The target is ubiquitin-like protein 5.

Target sequence: MRHGYGSAEDNNTRHRFYGDEHRELSRRFQLVKKIHQSWATFNYTMIEVICNDRLGKKVRVKCNSEDTIGDLKKLIAAQTGTRYDKIVLKKWYTIFKDHVSLGDYEIHDGMNLELYYQ

Starting binder sequence: DERREYLRAYAAKRLRRILRRFRELMEDVREEISSDGGYTEEELREVAKAILKYREGMIEKIKEILEELKQ

All structures and outcomes here come from computed predictions, not from measurements.

Trial 1 changes binder arginine 3 to isoleucine and arginine 21 to phenylalanine, and the variant ranks higher. Both sit in the first helix. Ile3 keeps the contact with target Ala78, while Phe21 trades polar bonds to target Thr45 and Glu66 for packing against Ser38 and Trp39, still touching Phe42. Aromatic packing may repay the lost bonds, though either change could be responsible. This becomes the working design.

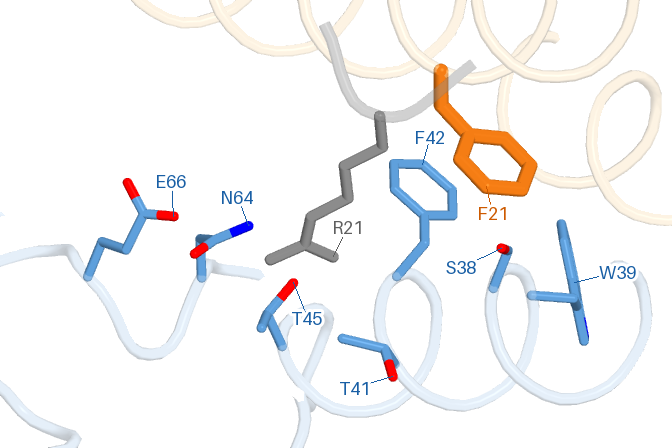
Arginine 21 to phenylalanine, with the old side chain in gray, the new in orange, and target residues including Trp39, Phe42 and Glu66 in blue. Here and below, any dashes link polar atoms that lie close in one sampled model; a bond that most other predictions lack is treated as absent in the text.

Trial 2, tyrosine 6 to phenylalanine with phenylalanine 21 to tyrosine, is predicted to boost binding. Phe6 loses a hydrogen bond to target Asp71 but stays against Lys74 and Leu75. Tyr21 rests on target Thr41 and Phe42 and hydrogen-bonds to Glu66, suggesting that a ring with a hydroxyl suits this partly polar site. Both changes are kept.

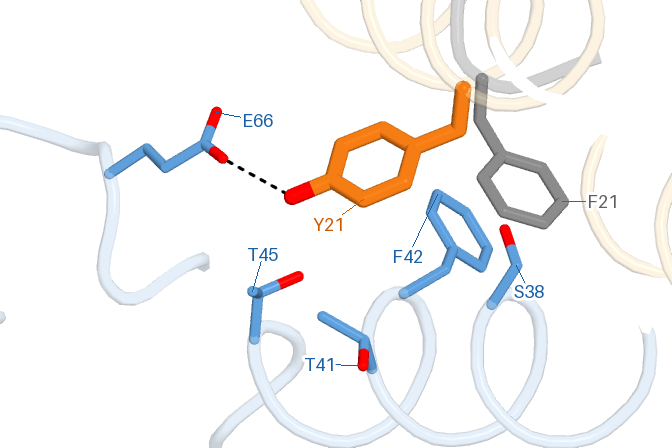
Phenylalanine 21 to tyrosine, overlaid on the new pose near target Phe42 and Glu66.

Trial 3 changes lysine 61 to tyrosine in the second helix, giving a better predicted binder. Either side chain touches target Phe42 and Met46, but a broad ring probably covers these nonpolar residues better than a flexible, charged chain. Binder Arg17 also gains contact with Phe42. Tyr61 joins the working design.

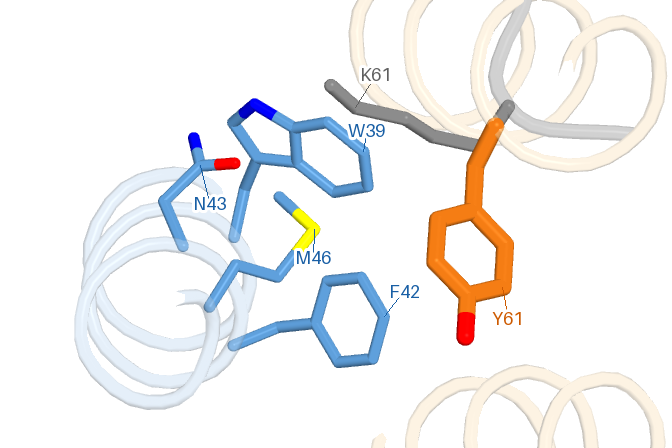
Lysine 61 to tyrosine, beside target Phe42 and Met46.

In trial 4, arginine 8 to glutamate and aspartate 28 to glutamate together rank higher. Position 8 has no lasting target contact in either form, and position 28 lies against target Lys34 before and after. The contacts leave the gain unexplained. Both changes are carried forward.

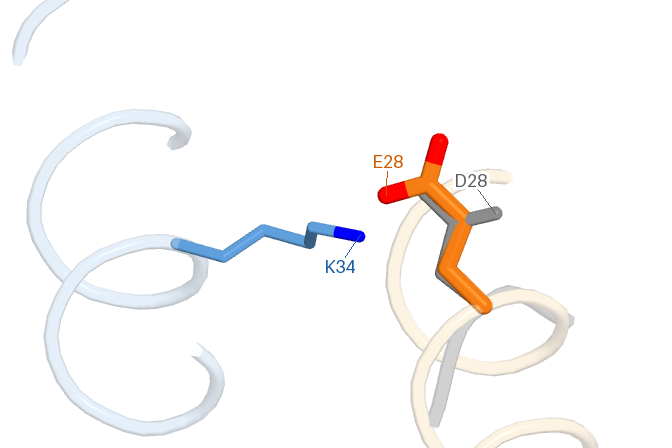
Aspartate 28 to glutamate, beside target Lys34.

Trial 5 combines arginine 17 to tyrosine with glutamate 32 to aspartate and ranks far lower. Tyr17 hydrogen-bonds to target Thr45 but cannot replace arginine's salt bridges to Glu66 and Asp67. Further along the first helix, the shorter Asp32 still touches target Leu31 but loses the bridge to Arg27. Either loss could matter, and the working design stands.

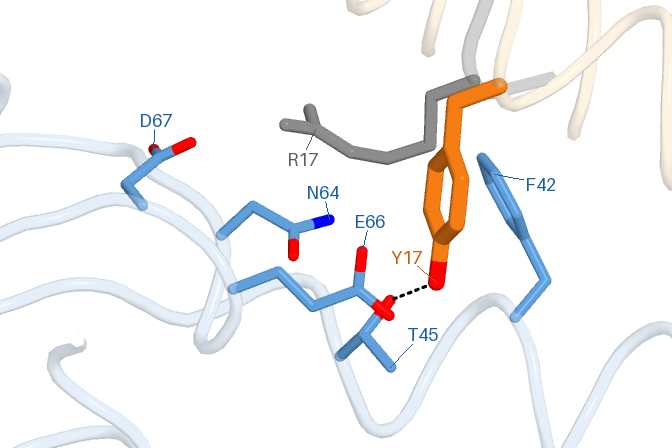
Arginine 17 to tyrosine, near target Thr45, Glu66 and Asp67.

Trial 6 changes tyrosine 21 to phenylalanine and glycine 37 to proline, a pair predicted to be very damaging. Without its hydroxyl, residue 21 loses the bond to target Glu66 and settles against Ser38, Trp39 and Phe42. Position 37 has no stable target contact, but proline could strain the loop between the binder's helices. Neither change is kept.

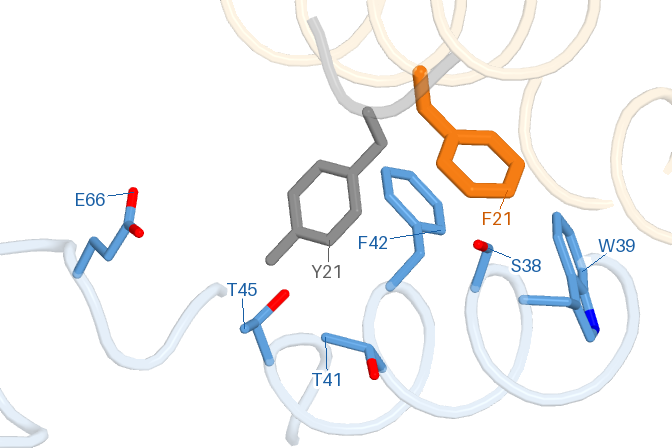
Tyrosine 21 to phenylalanine, near target Trp39, Phe42 and Glu66.

In trial 7, phenylalanine 6 to methionine and glycine 37 to lysine are predicted to be tolerated, with little change in rank. Met6 keeps target Lys74 and exchanges Leu75 for Tyr84, while Lys37 reaches target Arg27. The loop apparently does not require glycine here. Without a clear gain, the working design is retained.

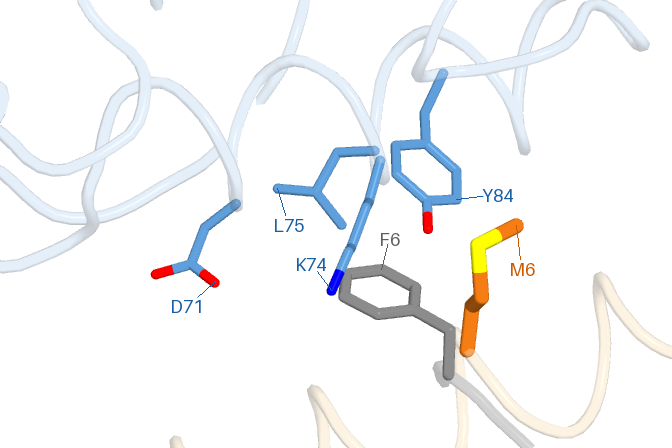
Phenylalanine 6 to methionine, among target Lys74, Leu75 and Tyr84.

Trial 8, arginine 17 to glutamate with glutamate 32 to asparagine, yields a much poorer predicted binder. Glu17 loses the salt bridges to target Glu66 and Asp67 and puts a negative charge near Glu66, where repulsion is likely. Neutral Asn32 stays on target Leu31 but gives up the bridge to Arg27. Both are discarded.

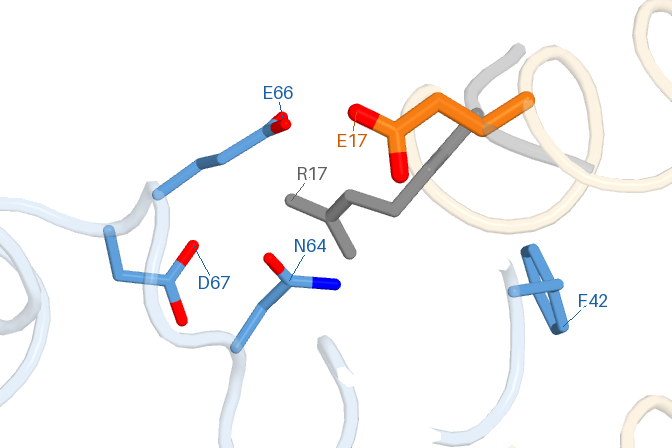
Arginine 17 to glutamate, near target Glu66 and Asp67.

Trial 9 changes tyrosine 21 to valine and tyrosine 61 to phenylalanine, and ranks lower. The small Val21 only grazes target Ser38 and Phe42 and cannot bond to Glu66. Phe61 preserves the packing on target Phe42 and Met46, so position 21 is the likelier cause. The pair is set aside.

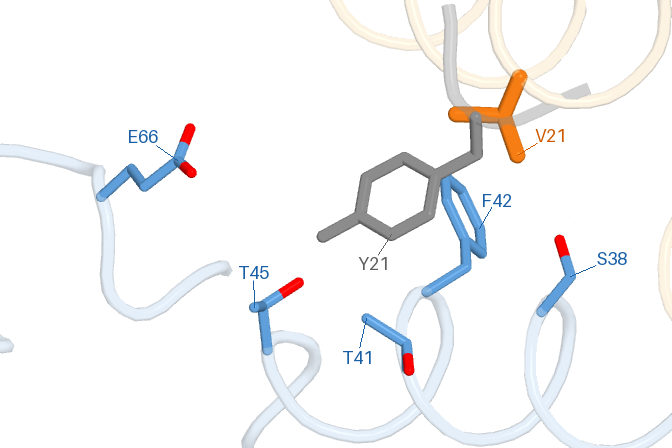
Tyrosine 21 to valine, near target Ser38, Phe42 and Glu66.

Trial 10 pairs tyrosine 10 to asparagine with tyrosine 21 to lysine and is predicted to diminish binding sharply. In the first helix, Tyr10 hydrogen-bonds to target Asp67 and lies against Leu75, whereas Asn10 hardly reaches either. Lys21 makes little contact with target Phe42 and, despite its charge, forms no bridge to Glu66. The lost ring packing plausibly contributes, and both tyrosines stay.

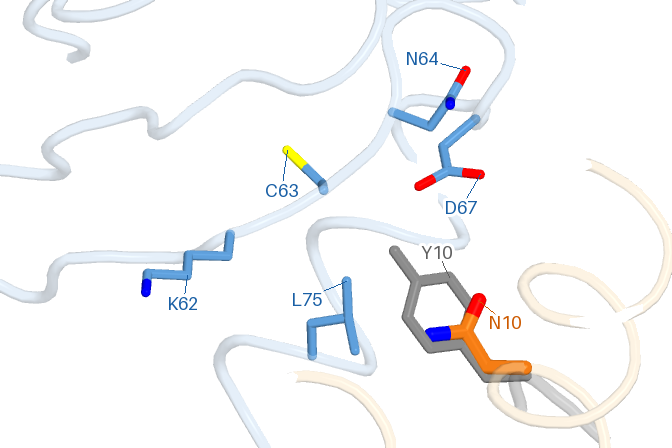
Tyrosine 10 to asparagine, near target Asp67 and Leu75.

Trial 11 changes glutamate 43 to aspartate and tyrosine 54 to phenylalanine, both in the second helix, and gives a poorer predicted binder. Asp43 keeps the salt bridge to target Arg28 and avoids the like charge of Glu24. Phe54 meets target Ser38 and Trp39 as tyrosine does. These contacts do not account for the decline, and neither change is adopted.

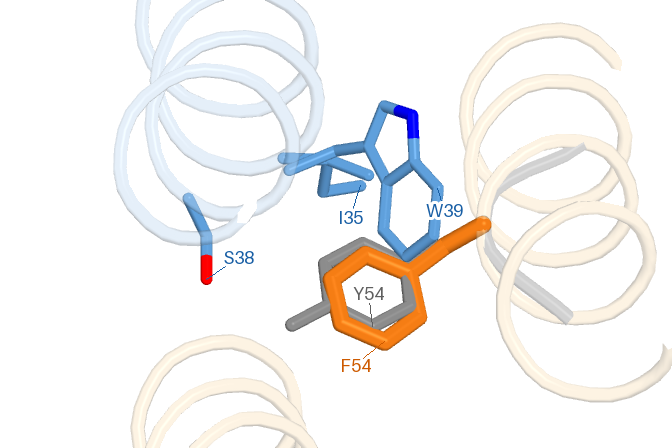
Tyrosine 54 to phenylalanine, beside target Ser38 and Trp39.

In trial 12, isoleucine 18 to alanine with glutamate 43 to aspartate ranks lower. Ala18 still touches target Phe42, though it offers less nonpolar surface, and Asp43 again pairs with target Arg28. Aspartate is shared with the previous trial and may carry a cost, but neither trial isolates it. The working design is unchanged.

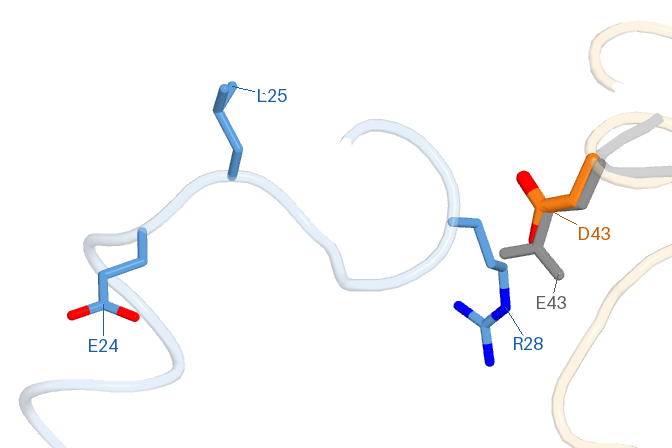
Glutamate 43 to aspartate, near target Glu24 and Arg28.

Trial 13, arginine 17 to asparagine with glycine 38 to alanine, is predicted to be damaging. Short, neutral Asn17 only brushes target Phe42 and Glu66, losing arginine's salt bridges, and binder Arg20 also loses its bridge to Glu66. In the loop, Ala38 scarcely meets target Arg27. Lost charge pairing seems the likelier explanation, and both changes are dropped.

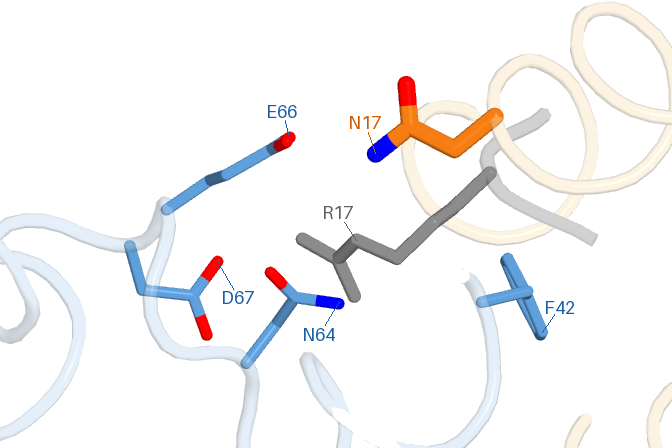
Arginine 17 to asparagine, near target Phe42, Glu66 and Asp67.

Trial 14 changes lysine 13 to glutamate and ranks far lower. From the first helix, Lys13 bridges target Asp67 and Asp71, while Glu13 finds no lasting partner. Neighboring binder Arg17 loses its bridge to Asp67 too. This change stands alone, so the loss traces to position 13, probably because an acid now faces an acidic patch. Lysine stays.

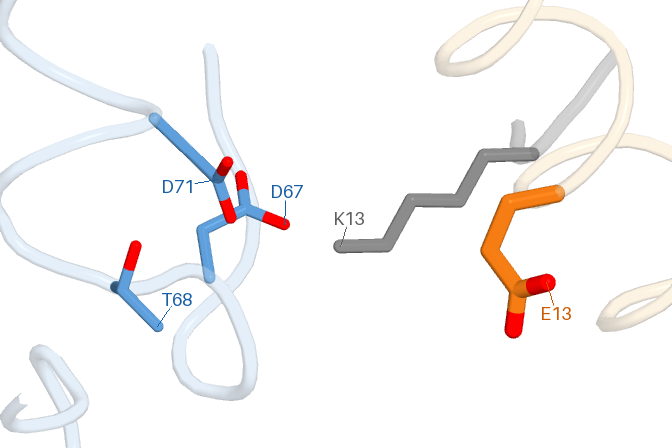
Lysine 13 to glutamate, near target Asp67 and Asp71.

In trial 15, leucine 7 to methionine and glutamate 32 to arginine leave the rank about level. Met7 lies against target Leu75 and Ala78, where leucine only skims Ala78. Arg32 replaces the bridge to target Arg27 with a hydrogen bond to Gln30 and keeps Leu31. Gains and losses may cancel, and neither change is carried forward.

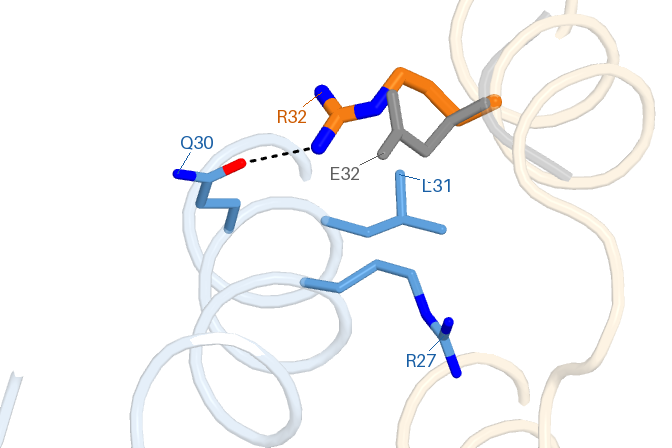
Glutamate 32 to arginine, overlaid on the new pose near target Arg27, Gln30 and Leu31.

Trial 16 combines tyrosine 54 to phenylalanine with tyrosine 61 to methionine, producing a much poorer predicted binder. Phe54 retains target Ser38 and Trp39, and Met61 retains target Phe42 and Met46 while adding Trp39. The contacts offer no clear reason for so large a drop, although methionine may fit less snugly than a rigid ring. Both tyrosines remain.

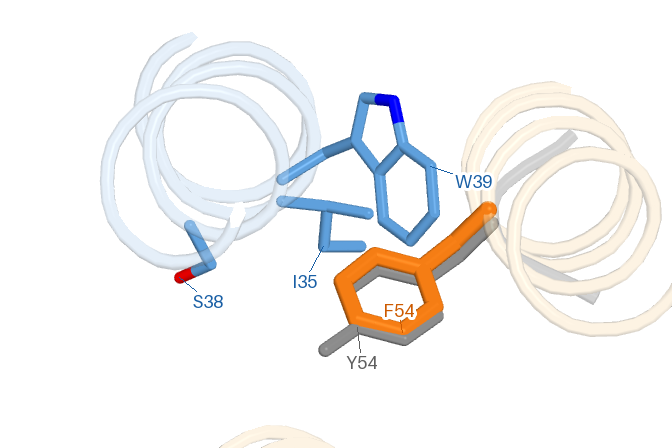
Tyrosine 54 to phenylalanine, near target Ile35, Ser38 and Trp39.

Trial 17 changes valine 29 to aspartate and tyrosine 39 to phenylalanine, and ranks far lower. In the working design, Val29 in the first helix meets target Leu31 and Ile35, and Tyr39 in the loop meets target Arg28 and Leu31. The variant cannot be placed reliably on the target, so its contacts are unknown. Burying a charge against nonpolar residues is a plausible cause. Neither change is kept.

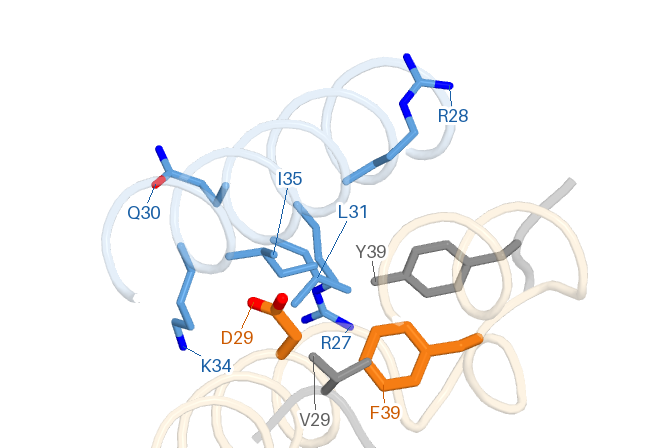
Valine 29 to aspartate and tyrosine 39 to phenylalanine, overlaid on the earlier pose near target Arg28, Leu31 and Ile35.

The best design overall comes from trial 4 and ranks far higher than the start. It carries Ile3, Phe6, Glu8, Tyr21, Glu28 and Tyr61.

Final binder sequence: DEIREFLEAYAAKRLRRILRYFRELMEEVREEISSDGGYTEEELREVAKAILKYREGMIEYIKEILEELKQ

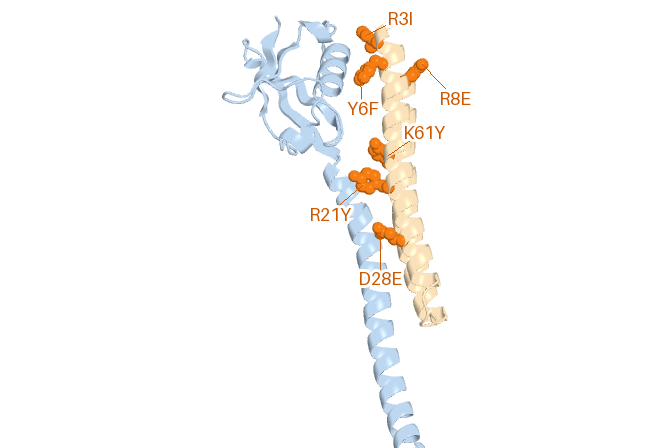
The final complex, with the target in pale blue, the binder in pale orange, and side chains that differ from the start as orange spheres.

The predictions favor a binder that meets the target's acidic Glu66, Asp67 and Asp71 with positive side chains, Lys13 and Arg17, flanked by Tyr10 and Tyr21, which both pack and hydrogen-bond. They also favor covering the nonpolar face of the target's helix: an aromatic ring at binder position 61 against Phe42 and Met46, with binder Ile18 on Phe42, Tyr54 on Trp39, and Val29 on Leu31 and Ile35. The evidence is cleanest at positions 13 and 61, each changed alone, while positions 6, 7, 32 and 37 accept some variation.

The predictions disfavor acids at binder positions 13, 17 and 29, neutral replacements for Arg17, and loss of the rings at 10, 21 and 61. Proline at 37, alanine at 18, aspartate at 43 and phenylalanine at 54 also warrant caution. Except at position 13, all of these warnings rest on paired changes.